# A minibinder against a Chlamydomonas cytochrome b5 domain protein

The surface covered by the binder has two parts: an aromatic, largely hydrophobic stretch near the target's C-terminus, and an adjoining polar patch of asparagine, arginine and tyrosine side chains. The target is a cytochrome b5 heme-binding domain-containing protein from Chlamydomonas, and the binder is an 84-residue helical miniprotein. All structures and outcomes described here are computed, and none has been measured.

Target sequence: MTSPKTFTREEVAKHNTAADCWIVINRNGQRRVFDVSNYLQFHPGGARIILEGAGTDMTQQFYSVRHGAAALRSLDRYFIGLLEQPRGPDGFWGCLSTWFRGR

Starting binder: SEELRRRLLEPPPGEEEFRRILAELIANGELTPEIFRYVLEYLKEEGGEEILDILESIVYDDEVETDEEMFEALVRALAEWLAQ

Each round applies mutations to the parent, meaning the best design so far, and compares the variant with it. Mutations are always in the binder.

## The aromatic stretch and the polar patch

Round 1 introduces P13->G + F36->M + F71->A, and the modelled interface improves greatly, making this variant the parent. Binder F36 touched target L96, whereas the more flexible methionine reaches both L96 and W93. Binder position 71 trades target F92 for W93, which binder P33 now meets as well. Position 13 has no lasting contact in either form. Removing two bulky rings may let the helices settle around target W93, although no single mutation can be credited.

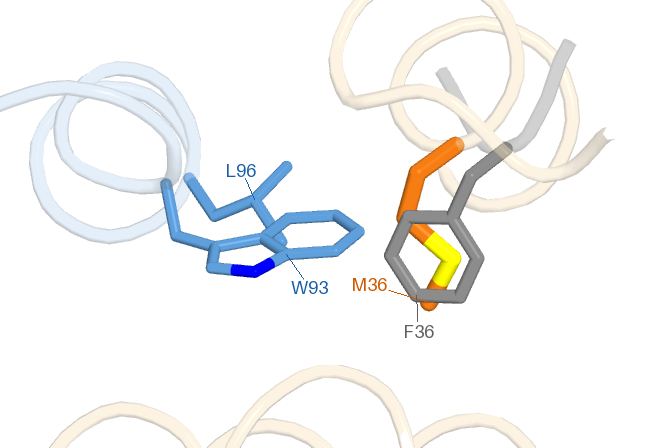
F36->M beside target W93 and L96, with the old side chain in gray, the new one in orange and target residues in blue. Throughout, dashed lines are the polar contacts of just the one model drawn; some don't hold up in repeat predictions, and the text doesn't count them.

In round 2, E49->K + D53->N + E80->K underperforms the parent by a wide margin in silico. Binder E49 and D53 both formed salt bridges with target R103, and D53 also hydrogen bonded to N26, Y63 and the backbone of N28 and G29. The pose shifts: N53 only grazes R103, and neither lysine holds a contact. Stripping negative charge from around the arginine is a likely cause.

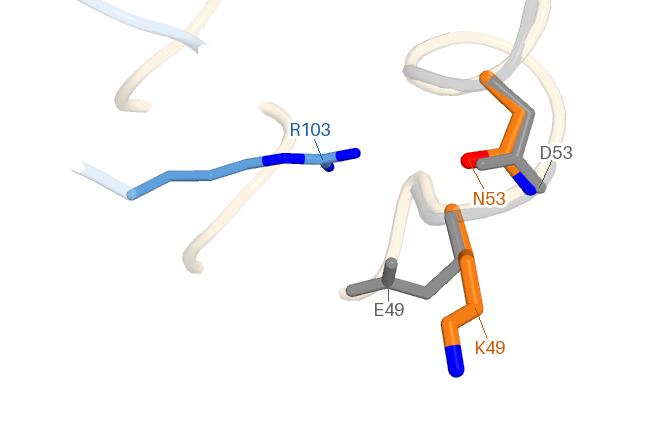
D53->N and E49->K near target R103, with the old binder superimposed on the new pose.

Round 3 tests R37->E + E49->T + E80->R, which is predicted to stabilize the complex and is carried forward. Binder position 37 stays against target C95 despite the charge reversal. Binder T49 gives up the salt bridge to target R103 but keeps the backbone hydrogen bond and adds packing on N28. Binder R80 only brushes target Q60, to which E80 was hydrogen bonded. Both acids therefore appear dispensable, which points to D53->N as the main liability in round 2.

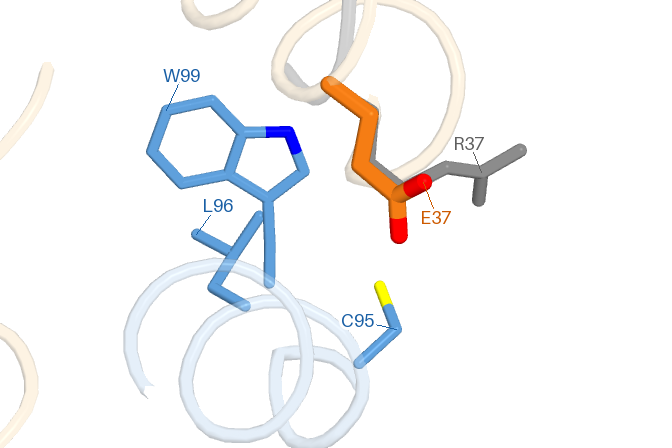
R37->E with target C95, L96 and W99.

## The end of helix 4 and the adjoining loop

With Y60->E + A71->M in round 4, the modelled interface deteriorates sharply. Binder Y60 lay against target Q85, P86, G88 and S97, hydrogen bonding to Q85 and the S97 backbone. The glutamate gains a salt bridge to target R31 and bonds to R9 and S97, but loses Q85 and G88. Binder M71 still touches target W93, while P33 no longer does. The new polar contacts may be poor compensation for a broad ring, or the methionine may crowd the tryptophan.

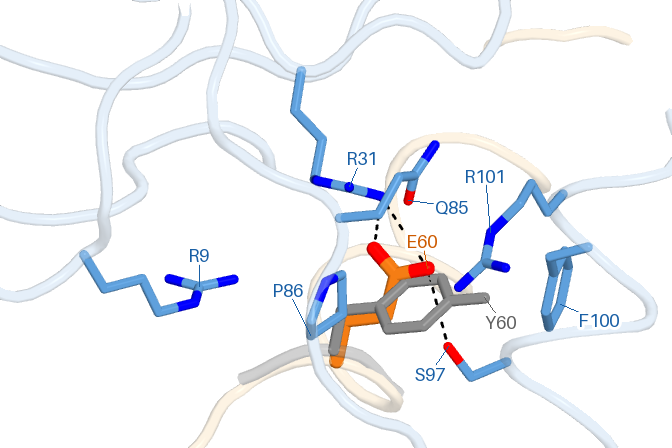
Y60->E among target R9, R31, Q85, P86, S97, F100 and R101.

S57->D + D62->V, in round 5, is predicted to destabilize the complex severely, and no reliable pose emerges. In the parent, binder S57 rests on target T59 and binder D62 on target R9. An aspartate at 57 could be repelled by the target's own nearby D57, and valine removes a negative charge beside an arginine.

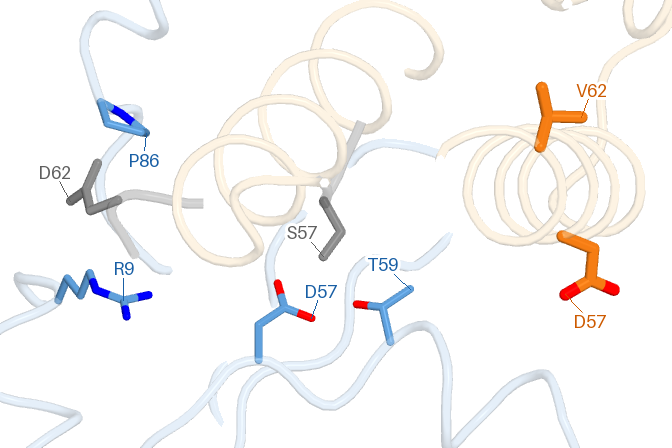
D62->V and S57->D, overlaid on the parent's pose, with target R9, D57, T59 and P86.

Round 6 combines P33->E + V59->A + Y60->D and falls far short of the parent in silico, leaving the binder's placement uncertain. Binder P33 sat on target F92 and W93, and binder V59 nestled among target P89, L96, S97 and F100. Together with the loss of the Y60 ring, these mutations remove much nonpolar surface and put charges in its place, which probably accounts for the result.

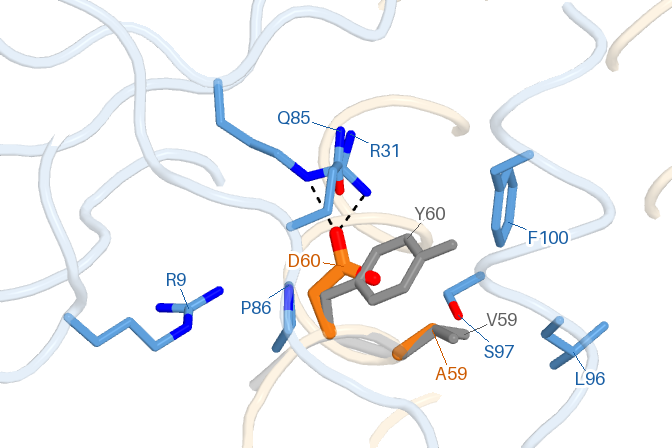
Y60->D and V59->A with target R9, R31, Q85, P86, L96, S97 and F100.

## Around target W99, F100 and R103

The round 7 variant, P11->R + K44->R, outperforms the parent in silico and replaces it. Binder R44 lies on target W99 as the lysine did, and position 11 makes no persistent contact before or after. Elsewhere, binder S57 gains a hydrogen bond to target T59. A flat guanidinium group can stack well on tryptophan, but the contacts do not establish which mutation helps.

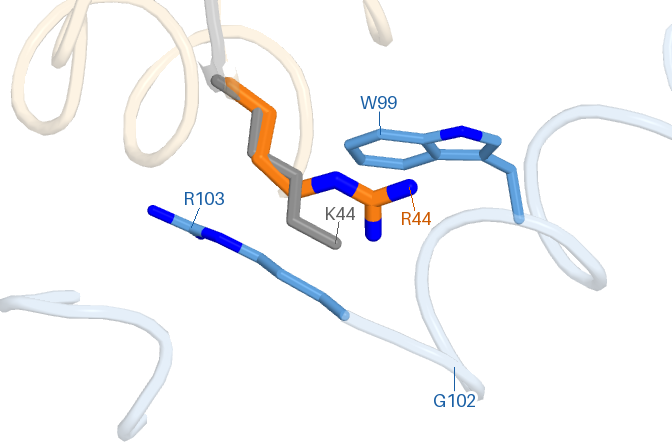
K44->R beside target W99, G102 and R103.

For E56->Q + D67->L + M70->L in round 8, the modelled interface deteriorates badly, and the binder cannot be placed with confidence. Binder E56 paired with target R103, hydrogen bonded to N26 and touched F100. Glutamine keeps its shape but lacks the charge for a salt bridge. Binder D67 and M70 both lay against target W93, so branched leucines there may also fit poorly.

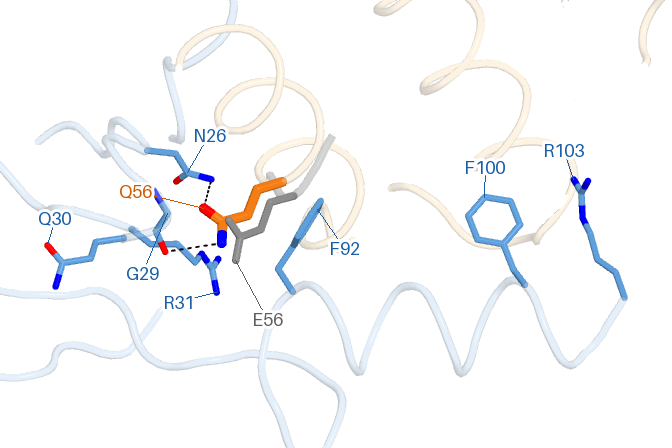
E56->Q with target N26, G29, Q30, R31, F92, F100 and R103.

Round 9 brings L40->F + E56->N + A71->I, which strongly underperforms in silico and yields no dependable model of the complex. Binder position 56 again loses its charge, and is now shorter too. Binder L40 packed on target W99 and F100, and A71 on W93. Larger side chains at these sites could be too much for the available space.

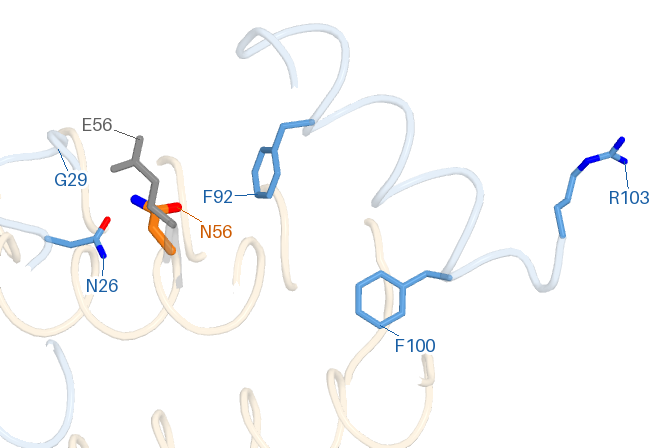
E56->N with target N26, G29, F92, F100 and R103.

A large predicted destabilization follows L40->N + E41->A + E56->W in round 10, with the pose unresolved. Asparagine puts a polar group where binder L40 met two target rings, and alanine cannot make the hydrogen bond from binder E41 to target W99. Tryptophan at 56 adds bulk and forfeits the R103 salt bridge. That forfeit is shared with rounds 8 and 9, suggesting that the charge matters, though other mutations accompany it each time.

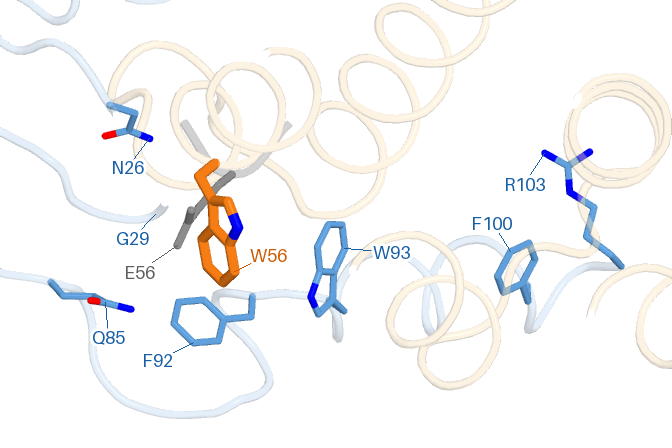
E56->W with target N26, G29, Q85, F92, W93, F100 and R103.

## Binder position 53 and the hydrophobic contacts

In round 11, R44->D + D53->N fares far worse than the parent in silico and finds no well-defined pose. A short acid at binder position 44 is unlikely to cover target W99 as arginine does. Asparagine at 53 is about the size of aspartate, but it is neutral and replaces one hydrogen-bond acceptor with a donor, a probable mismatch for target R103 and the N28–G29 backbone.

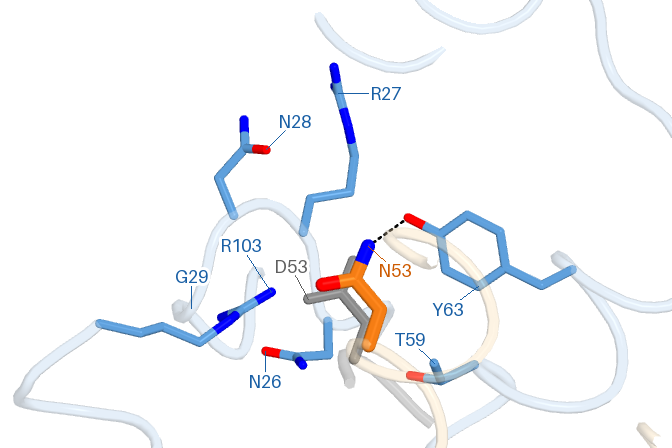
D53->N with target N26, R27, N28, G29, T59, Y63 and R103.

Round 12 makes T32->N + D53->L, and the modelled interface deteriorates markedly. Binder position 32 only skims target W93 in either form. Leucine at 53 loses the aspartate's entire polar network, retaining just a marginal contact with target R103, and binder T49 parts from target N28 and R103. Since so little changes at 32, the loss of D53 is the likelier explanation.

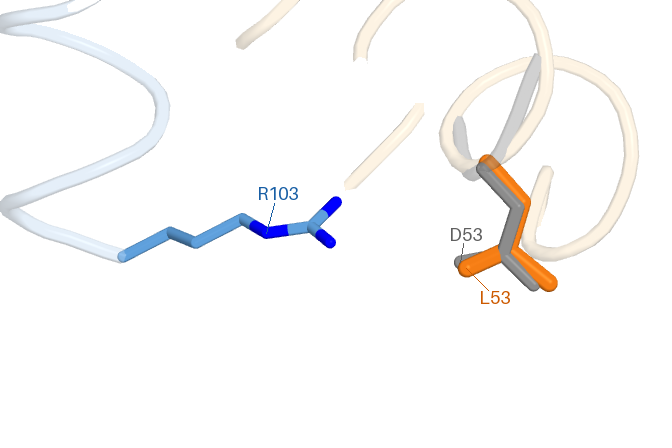
D53->L near target R103, with the old binder superimposed on the new pose.

E15->Y + I21->A + V59->L, the round 13 variant, is predicted to destabilize the complex substantially. Binder L59 keeps target S97 and F100 and reaches W93, but loses P89 and L96. Binder S57 also loses its hydrogen bond to target T59. Leucine may fit this pocket less well than valine. Binder positions 15 and 21 make no sustained target contact, although truncating I21 could weaken the binder's own fold.

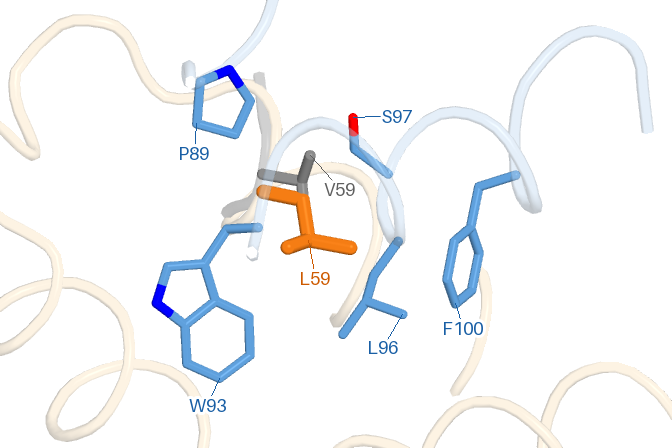
V59->L among target P89, W93, L96, S97 and F100.

Round 14 pairs L31->I + P33->N with E50->T and underperforms heavily in silico, without a trustworthy pose. Binder L31 hardly reached target W93, whereas P33 packed on F92 and W93, and E50 on Y63. As in round 6, a polar residue replaces a proline that faces aromatic rings, a plausible source of the loss. The shorter threonine may also fall short of the tyrosine.

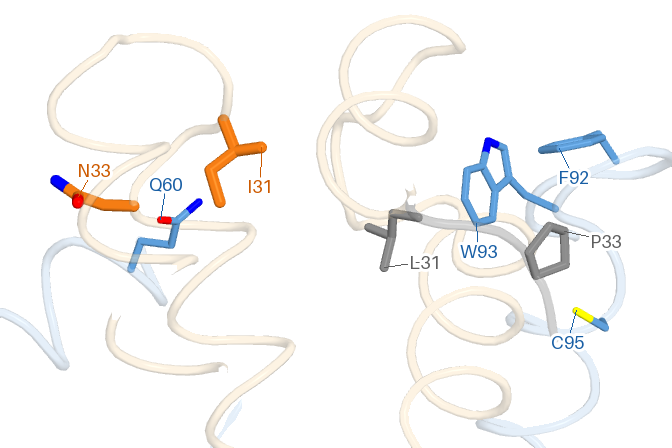
P33->N and L31->I, overlaid on the parent's pose, with target Q60, F92, W93 and C95.

Under D53->I + V59->A + A71->I in round 15, the modelled interface deteriorates drastically and no binding mode is clearly supported. Isoleucine at 53 has no side-chain group to bond with target Y63 or R103. Alanine probably underfills the pocket of binder V59, and position 71 again grows beside target W93. Any of the three could contribute.

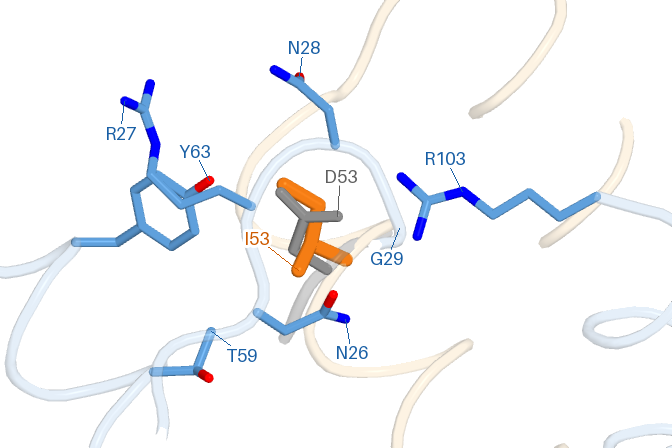
D53->I, overlaid on the parent's pose, with target N26, R27, N28, G29, T59, Y63 and R103.

Round 16 applies R44->Y + D53->E, which is predicted to destabilize the complex greatly and leaves its arrangement in doubt. Glutamate preserves the charge of binder D53, but its extra methylene may displace the carboxylate from the target's N26–G29 segment. Tyrosine at 44 also removes the positive charge next to target W99, so the two effects cannot be separated.

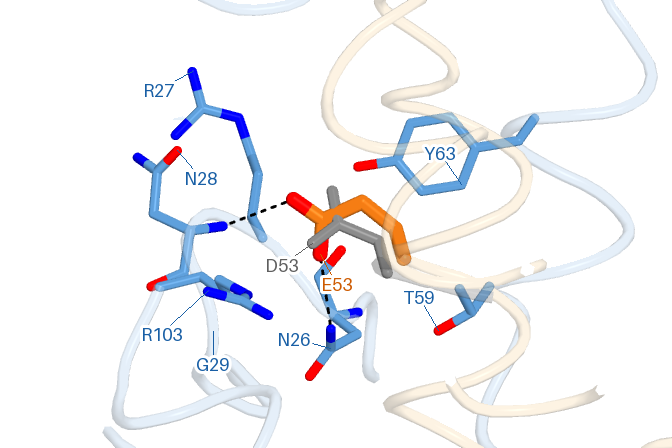
D53->E with target N26, R27, N28, G29, T59, Y63 and R103.

In round 17, R44->Y + L55->V underperforms by a large margin in silico, again with no convincing pose. Binder D53 is intact here, and L55 had only a glancing contact with target F100. This suggests that tyrosine is a poor substitute for arginine against target W99, and that round 16 need not reflect D53->E alone. Valine, which is less suited to helices than leucine, could also play a part.

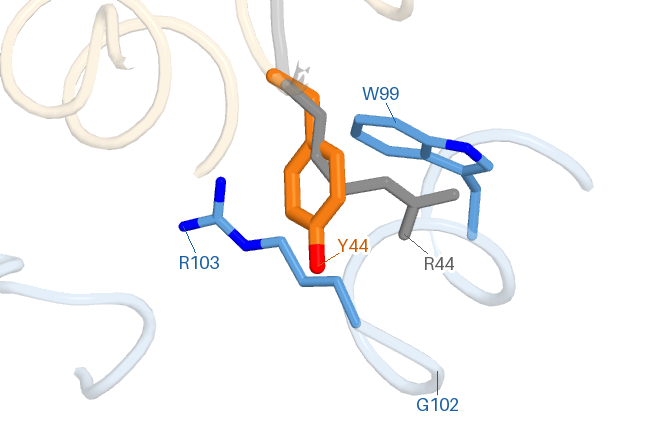
R44->Y beside target W99, G102 and R103.

## What the target favors

The best design is the round 7 variant, which carries P11->R + P13->G + F36->M + R37->E + K44->R + E49->T + F71->A + E80->R. It far outperforms the starting binder in silico, and its interface is predicted with confidence.

Final binder: SEELRRRLLERPGGEEEFRRILAELIANGELTPEIMEYVLEYLREEGGTEILDILESIVYDDEVETDEEMAEALVRALARWLAQ

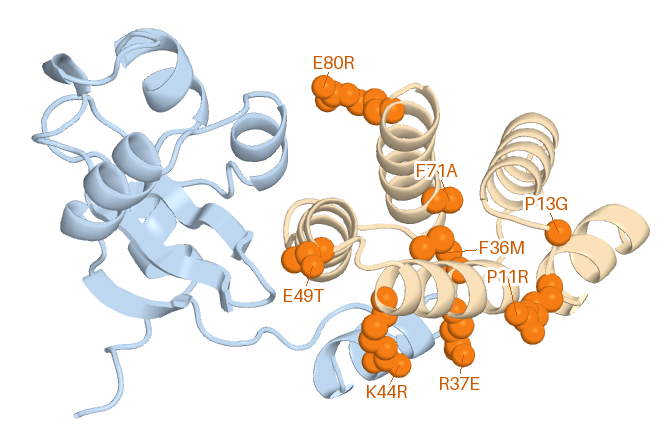
The complete final complex, with the target in pale blue, the binder in pale orange and side chains that differ from the start as orange spheres.

Because mutations always come in groups, preferences at single positions are inferences. At the polar patch, the predictions favor two binder acids facing target R103: D53, which also bonds to N26, Y63 and the N28–G29 backbone, and E56, which also bonds to N26. Every variant that replaces either one underperforms. Binder position 49 does well with a neutral threonine, and S57 supplies a small hydroxyl group for target D57 and T59.

Along the aromatic stretch, the predictions favor closely fitted nonpolar side chains: binder P33, M36, M70 and a small A71 around target W93, L40 against W99 and F100, and V59 between P89, L96 and F100. Target W99 also takes a hydrogen bond from binder E41 and is best covered by a long, positive side chain at 44, while the target's Q85–G88 loop suits the ring of Y60.

The changes that the predictions disfavor are altering binder D53 or E56, placing acids at 44, 57 or 60, putting polar residues at 33 or 40, using tyrosine at 44, resizing V59, and adding bulk at 40 or 71.